Client: The target is the protein component of ribonuclease P from Francisella tularensis, and the binder is a nanobody.

Target sequence: NILDKSEIQQAFDSVENKLRTLHFTFLLAKRNIKDPGLCVILTKKYIKKATKRNLCRRIIKESFLLHKDLLDHKSLIVLSKKT

Starting nanobody: QVQLQESGGGLVQAGGSLRLSCAASGRAISDFTVGWFRQAPGKEREFVAAVTSSGGTTYYADSVKGRFTISRDNAKNTVFLQMNSLKPEDTAVYYCAGDEDDILSRSAGYYDYWGKGTQVTVSS

Predicted starting complex, target first:
């Protein structure tokens, strides 16, 4: 489930785990309902081409949906990263 | 390697003021969103105040709003927490924390970089 604006700030305020890779930061946050949430924030500053940003969003969403049952009561936030 | 260091703690009487400093080495403090947290003995660490890396957004815990001011001085490579009208319940170890994203968070788990803390003691 895609997080709305109020859910996004709530997720940032409840981060439990953080994983940094070369291009992305992944945040795992507590969520009070079983159905997991997803937020993908990819900026033009770090990923300049819109087609590339859209490809990344699609891959992330597909992986999230495939593995939803590992994420009960969690929100996943994916941020593009300054390298 | 990023290193954060707090300073400015000490003993002060109720009603008094202190200014805490958070300095960064290894990188410019302007690269970081900075948060201040505090922890009293036997209590959980709690959010105090934060300022985004861009400086455009500040946020304060309700318990300190109107009394504390967070500010950034990038020329001095420092973030300050001005604490006025101090109360005994403000007694705690104060920690500065930093994160590379321009996103404010009240969660300690969001921040990657932490100082070792500075003791603030407010006597009645």
């Amino acid at each position: 489930n895609i997080l709305d604006k109020s859910e996004i700030q709530q997720a940032f305020d409840s981060v439990e785990n953080k994983l940094r890779t070369l291009h992305f930061t992944f945040l795992l946050a507590k969520r009070n309902i079983k159905d997991p949430g997803l937020c993908v924030i990819l900026t033009k500053k770090y990923i300049k081409k819109a087609t590339k940003r859209n490809l990344c969003r699609r891959i992330i969403k597909e992986s999230f949906l495939l593995h939803k049952d590992l994420l009960d009561h969690k929100s996943l936030i994916v941020l593009s990263k300054k390298t | 390697q990023v290193q954060l260091q707090e300073s400015g703690g000490g003993l002060v009487q109720a009603g008094g003021s202190l200014r805490l400093s958070c300095a960064a080495s290894g990188r410019a403090i302007s690269d970081f969103t900075v948060g201040w947290f505090r922890q009293a003995p036997g209590k959980e660490r709690e959010f105090v105040a934060a300022v985004t890396s861009s400086g455009g957004t500040t946020y304060y815990a309700d318990s300190v709003k109107g009394r504390f001011t967070i500010s950034r001085d990038n020329a001095k490579n420092t973030v300050f927490l001005q604490m006025n009208s101090l109360k005994p319940e403000d007694t705690a170890v104060y920690y500065c924390a930093g994160d590379e994203d321009d996103i404010l968070s009240r969660s300690a788990g969001y921040y990657d970089y932490w100082g070792k803390g500075t003791q603030v003691t407010v006597s009645s």

How does the starting design sit?

Consultant: Every structure and binding verdict here comes from computation, not experiment. Numbering is sequential along each chain, without an antibody scheme.

The nanobody engages through CDR3. Its Asp99 and Asp112 form salt bridges with the target's Lys18 and Arg20, and its Arg106 forms one with Asp13. Binder Ile103 rests on target Phe12 and Leu79, and Tyr110 on Phe12 and Leu27. Hydrogen bonds tie binder Leu104, Ser105 and Ser107 to target Gln9, Phe12 and Val15, respectively.

Client: What happens to binding when the nanobody carries p.Asp101His?

Consultant: Binding probably improves. In CDR3, Asp101 only grazes the target's Leu79, whereas histidine packs against it and hydrogen-bonds to the Ser80 backbone. A largely neutral ring plausibly suits that hydrophobic neighbour better than a carboxylate. Binder Glu100 also replaces Asp99 as a partner of target Arg20. This candidate becomes the reference, the best design so far, on which further substitutions are made.

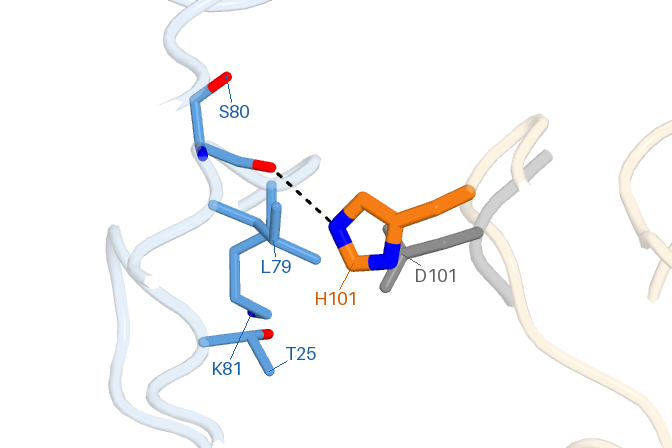
The p.Asp101His site near target Thr25, Leu79, Ser80 and Lys81, with the old side chain gray, the new one orange and target residues blue. Throughout, dashed lines are the polar contacts of just the one model drawn; some don't hold up in repeat predictions, and the text doesn't count them.

Client: What do p.Ile103Gly and p.Ser105Ala do to the strength of the complex?

Consultant: They are predicted to weaken it greatly, so the reference stands. Glycine gives up Ile103's packing on the target's Phe12. Ala105 still touches Phe12 but lacks the hydroxyl that bonded to its backbone. Binder Ser107 picks up such a bond, evidently without compensating. Either substitution could be responsible.

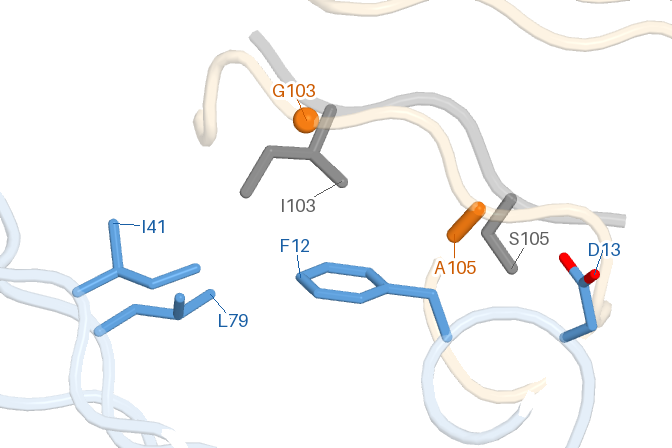
Substitutions p.Ser105Ala and p.Ile103Gly beside target Phe12, Asp13, Ile41 and Leu79.

Client: Would you keep or drop a candidate with p.Leu104Pro and p.Gly109Ala?

Consultant: Keep it as the new reference; predicted binding improves. Pro104 retains the backbone hydrogen bond to target Gln9. Ala109 packs on target Val15 and Glu16, where glycine hardly reached the surface. Binder Tyr59, in CDR2, now packs and hydrogen-bonds with Asp13, and Ser107 settles against Val15. Both substitutions may stiffen CDR3, but their contributions can't be separated.

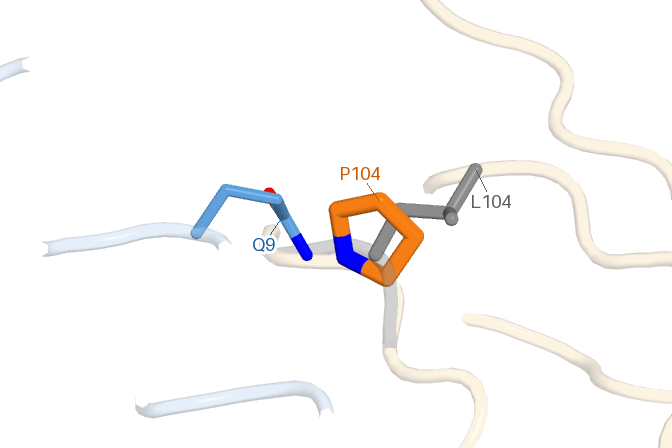
The p.Leu104Pro site next to target Gln9.

Client: Do p.Tyr59Asn and p.Asp112Ala raise, lower or preserve binding?

Consultant: They lower predicted binding sharply. Asn59 loses the tyrosine's hold on target Asp13, and Ala112 cannot form the aspartate's salt bridges with target Lys18 and Arg20. The bond from binder Pro104 to Gln9 goes too. Leaving those basic residues without a central partner looks costly, though the change at 59 may share the blame.

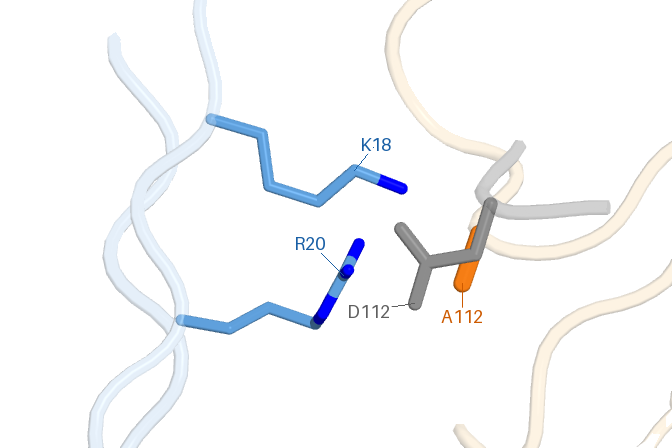
The p.Asp112Ala site facing target Lys18 and Arg20.

Client: Would you expect p.Ser105Lys to destabilise the complex?

Consultant: Yes, it is likely destabilised severely, and no reliable binding arrangement emerges. Ser105 hydrogen-bonds to the backbone of target Phe12, which brings the loop close to the target's helix. I infer that a long, charged lysine has no room there.

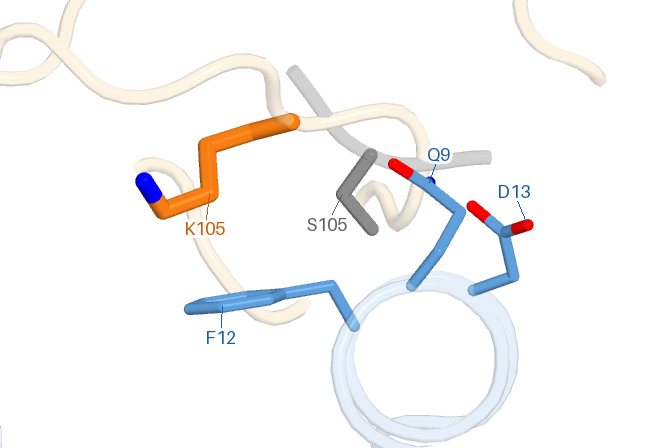
Substitution p.Ser105Lys with target Gln9, Phe12 and Asp13.

Client: Do p.Arg106Val and p.Tyr113Lys make this a better binder?

Consultant: No, a worse one by prediction. Val106 keeps the backbone bond and packing with target Asp13, but has no charge for the salt bridge. Tyr113 only brushes target Arg20, and lysine makes no lasting contact. Binder Tyr59 and Ser107 also lose some packing. The missing salt bridge is the more obvious suspect, although it isn't isolated.

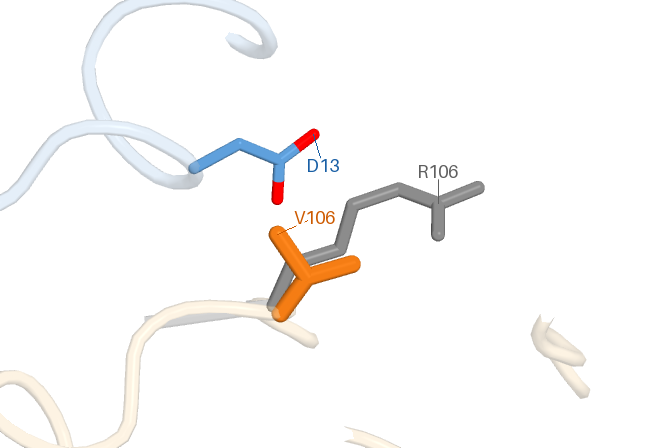
The p.Arg106Val site against target Asp13.

Client: How does binding respond to p.Pro104Leu with p.Tyr110Phe?

Consultant: It probably stays level, so the reference is unchanged. Leu104 makes the same backbone bond to target Gln9 as proline. Phe110 keeps the backbone bond to target Lys18 and the packing on Leu27, though not on Phe12. Binder Tyr59 lets go of Asp13, while His101 trades Ser80 for contacts with Thr25 and Lys81. Neither the proline nor the hydroxyl at 110 seems essential.

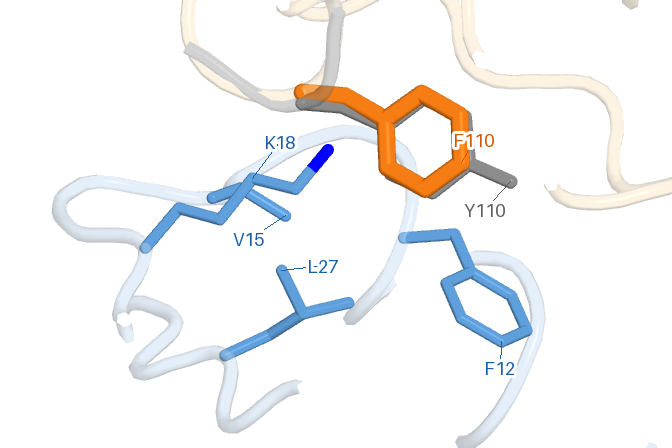
Substitution p.Tyr110Phe among target Phe12, Val15, Lys18 and Leu27.

Client: What is the effect of p.His101Lys with p.Tyr110Phe on the strength of the complex?

Consultant: It is expected to be much weaker. Lys101 still lies on target Leu79 but loses the histidine's packing on Thr25 and its bond to Ser80. Phe110 holds target Phe12 and Lys18 but leaves Leu27, and binder Tyr59 again releases Asp13. Since the previous candidate tolerates Phe110, suspicion falls on the lysine, a flexible positive charge near the target's own Lys81.

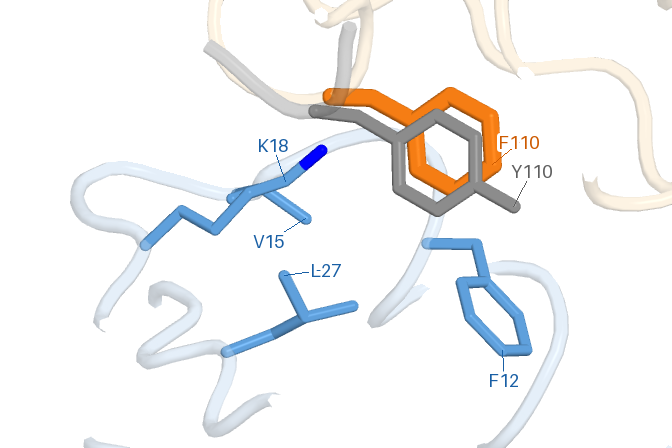
The p.Tyr110Phe site with target Phe12, Val15, Lys18 and Leu27.

Client: Is p.Asp99Tyr one to keep or drop?

Consultant: Either way; predicted binding hardly shifts, and the reference stays. The salt bridge to target Lys18 disappears, and tyrosine merely skims Lys18, Arg20, Thr25 and Leu79. That bridge looks dispensable, perhaps because binder Asp112 also pairs with Lys18.

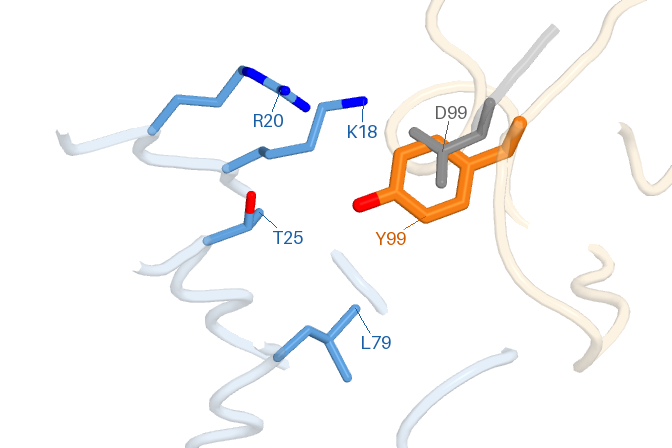
Substitution p.Asp99Tyr near target Lys18, Arg20, Thr25 and Leu79.

Client: Is binding raised, lowered or preserved by p.Arg106Tyr and p.Tyr110Leu?

Consultant: It is lowered substantially in the model, and the nanobody shifts position. Tyr106 loses all of arginine's contacts with target Asp13. Leu110 gives up the packing on target Phe12 and Leu27 and the backbone bond to Lys18. New contacts, including a salt bridge from binder Asp31 to target Lys82, apparently cannot make up for disturbing both sites.

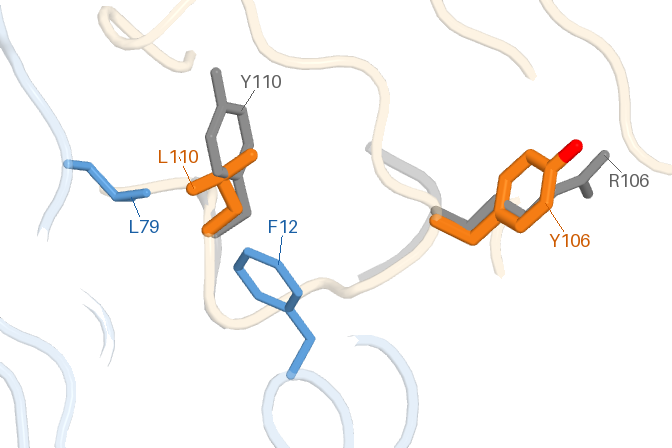
Substitutions p.Tyr110Leu and p.Arg106Tyr near target Phe12 and Leu79, with the old binder laid onto the new pose.

Client: Should I expect p.His101Ser and p.Tyr110Met to destabilise the complex?

Consultant: Yes, they likely do. Ser101 loses the histidine's contacts with target Thr25, Leu79 and Ser80, presumably because it is too short. Met110 retains target Leu27 and the backbone bond to Lys18, but not Phe12. Phe110 shows that same pattern in a tolerated candidate, which points tentatively to position 101.

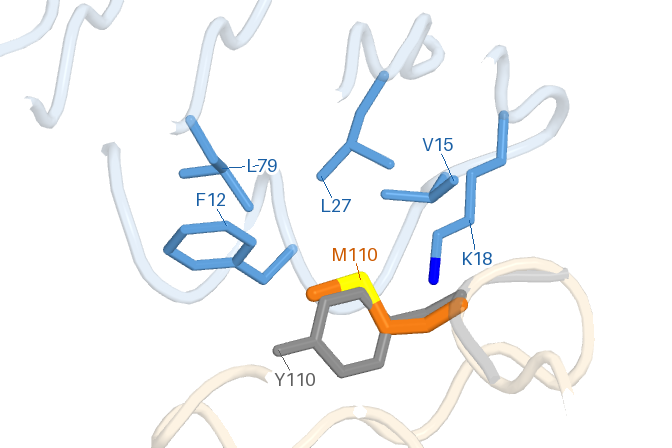
The p.Tyr110Met site with target Phe12, Lys18, Leu27 and Leu79.

Client: Is the nanobody a better binder with p.Arg106Asn and p.Ala109Tyr?

Consultant: No, it is predicted to be far worse. Asn106 keeps the packing and backbone bond with target Asp13 but, like valine, forfeits the salt bridge. Tyr109 touches target Val15 and Glu16 just as alanine does, so its bulk brings no new partner. Lost charge pairing, crowding or both could be at work.

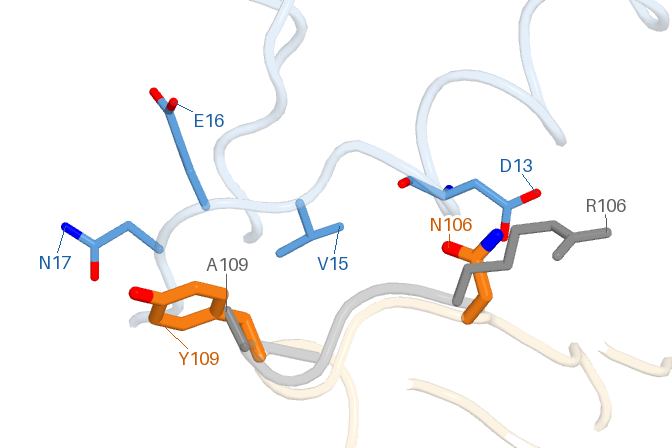
Substitutions p.Ala109Tyr and p.Arg106Asn along target Asp13, Val15, Glu16 and Asn17.

Client: What happens to binding with p.Asp99Arg?

Consultant: It probably stays about level, leaving the reference in place, even though a salt bridge gives way to a positive charge near target Lys18. The backbone bond to Lys18 passes from binder Tyr110 to Ala109, while Glu100 reaches target Tyr46 and His101 reaches Ile41. These adjustments may offset the repulsion. As with tyrosine, position 99 appears forgiving.

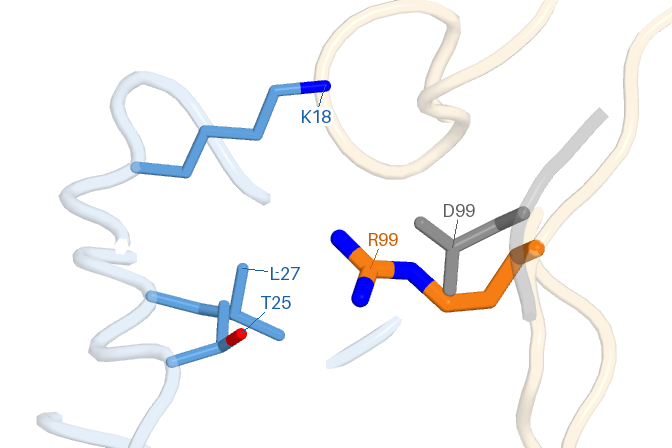
Substitution p.Asp99Arg beside target Lys18, Thr25 and Leu27.

Client: What do p.Glu100Asp and p.Ala109Val do to the complex's strength?

Consultant: Nothing notable is predicted, so neither is carried forward. The shorter Asp100 loses the salt bridge to target Arg20, while Val109 adds target Asn17 to the contacts with Val15 and Glu16. Either both effects are small or they cancel.

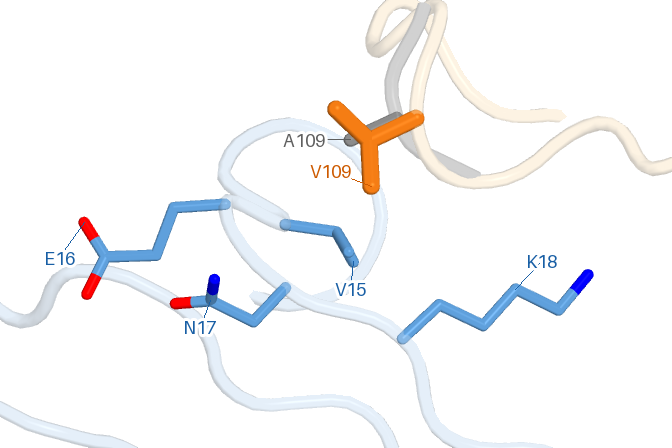
The p.Ala109Val site against target Val15, Glu16, Asn17 and Lys18.

Client: Would you keep or drop p.Pro104Arg with p.Tyr110Arg?

Consultant: Drop it; predicted binding suffers badly, and the nanobody can't be placed with confidence. In the reference, Pro104 bonds to target Gln9 through its backbone, and Tyr110 covers target Phe12 and Leu27. Arginine at 110 would put a charge on that hydrophobic patch, beside Lys18. That is a plausible cause, but Arg104 may contribute.

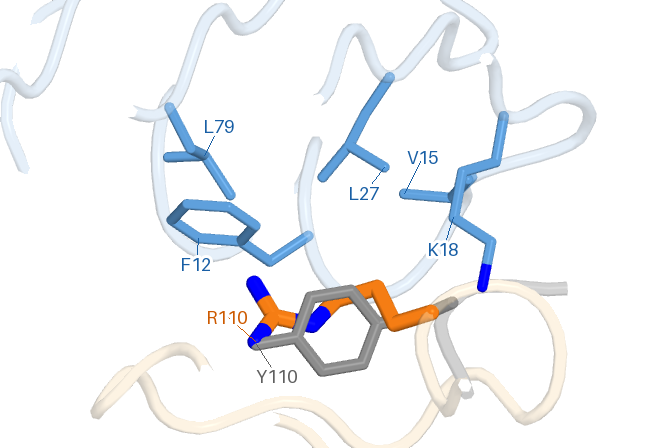
Substitution p.Tyr110Arg among target Phe12, Lys18, Leu27 and Leu79.

Client: Do p.Ser53Trp and p.Gly55Arg raise, lower or preserve binding?

Consultant: They raise predicted binding, making this the new reference. Neither CDR2 position has a stable contact beforehand. Trp53 only just reaches target Lys45 and Tyr46, and Arg55 finds no steady partner. Binder His101 swaps its bond to Ser80 for one to Thr25 and packs on Lys81. These contacts don't clearly explain the gain.

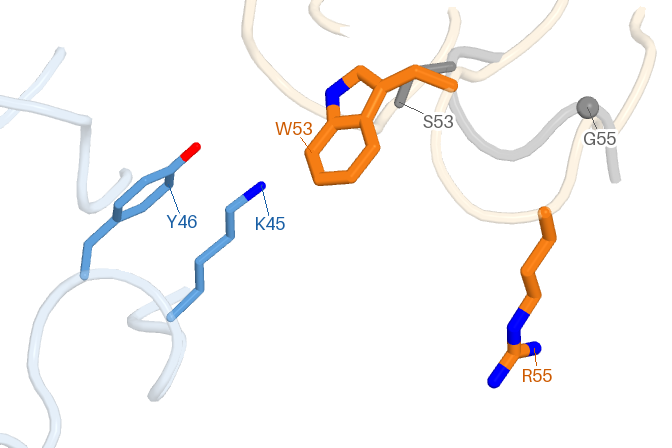
Substitutions p.Ser53Trp and p.Gly55Arg with target Lys45 and Tyr46.

Client: Would p.Ala109Leu destabilise the complex?

Consultant: Yes, it likely does so markedly. Leucine touches the same target residues as alanine, Val15 and Glu16. Further off, binder Glu100 loses its salt bridge to Arg20, and His101 leaves Thr25 for Ser80. Since the valine candidate is tolerated and the tyrosine one is not, I infer a size limit, beyond which the side chain displaces the loop.

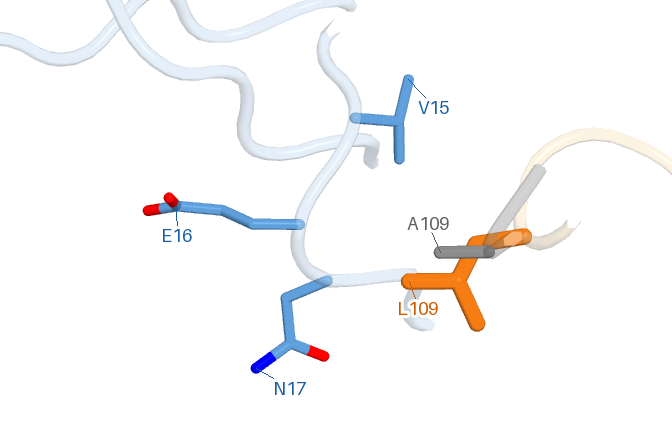
The p.Ala109Leu site beside target Val15, Glu16 and Asn17.

Client: Does p.Ser107Trp make this a better binder?

Consultant: No, a much worse one by prediction, with no dependable model of the complex. Ser107 nestles against target Val15 and hydrogen-bonds to its backbone. Tryptophan lacks that hydroxyl and is probably too large for the space.

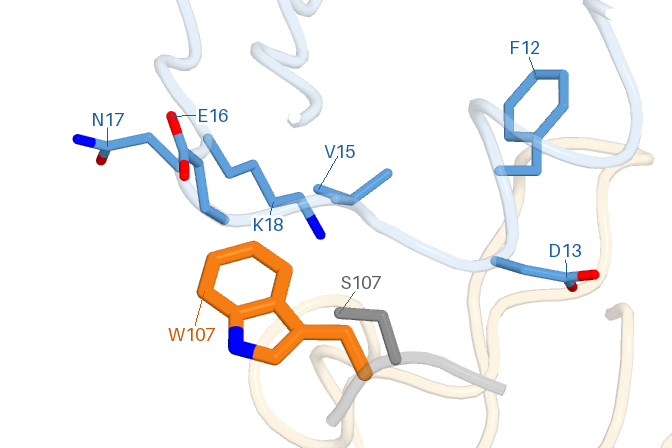
Substitution p.Ser107Trp along target Phe12, Asp13, Val15 and Lys18.

Client: Which design comes out best overall?

Consultant: The one carrying p.Ser53Trp, p.Gly55Arg, p.Asp101His, p.Leu104Pro and p.Gly109Ala. It is predicted to bind far better than the start, with a confidently modelled interface.

Final nanobody: QVQLQESGGGLVQAGGSLRLSCAASGRAISDFTVGWFRQAPGKEREFVAAVTWSRGTTYYADSVKGRFTISRDNAKNTVFLQMNSLKPEDTAVYYCAGDEHDIPSRSAAYYDYWGKGTQVTVSS

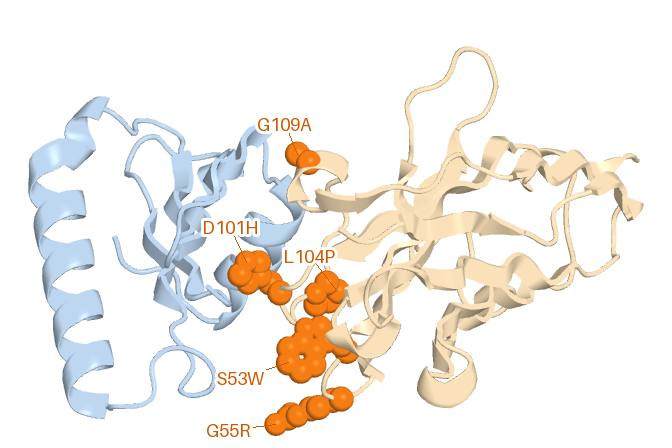
The whole final complex, with the target pale blue, the binder pale orange and side chains that differ from the start as orange spheres.

Client: So what does this target want from a binder?

Consultant: The predictions favor a CDR3 that fits closely along the target from Gln9 to Arg20. On the binder, that means small serines at 105 and 107 bonding to the backbone of Phe12 and Val15, and a compact residue such as alanine at 109. Histidine at 101, against target Thr25 and Leu79, has direct support from a single substitution.

Paired substitutions suggest keeping binder Ile103 on Phe12, an aromatic ring at 110 over Phe12 and Leu27, Arg106 and Tyr59 at Asp13, and Asp112 facing Lys18 and Arg20. Position 99 is permissive, and 104 accepts proline or leucine. Trp53 and Arg55 are favored together, for unclear reasons.

The models argue against bulk at 105, 107 or 109 and, less conclusively, against positive charge at 101 or 110 and against removing the charges at 106 and 112.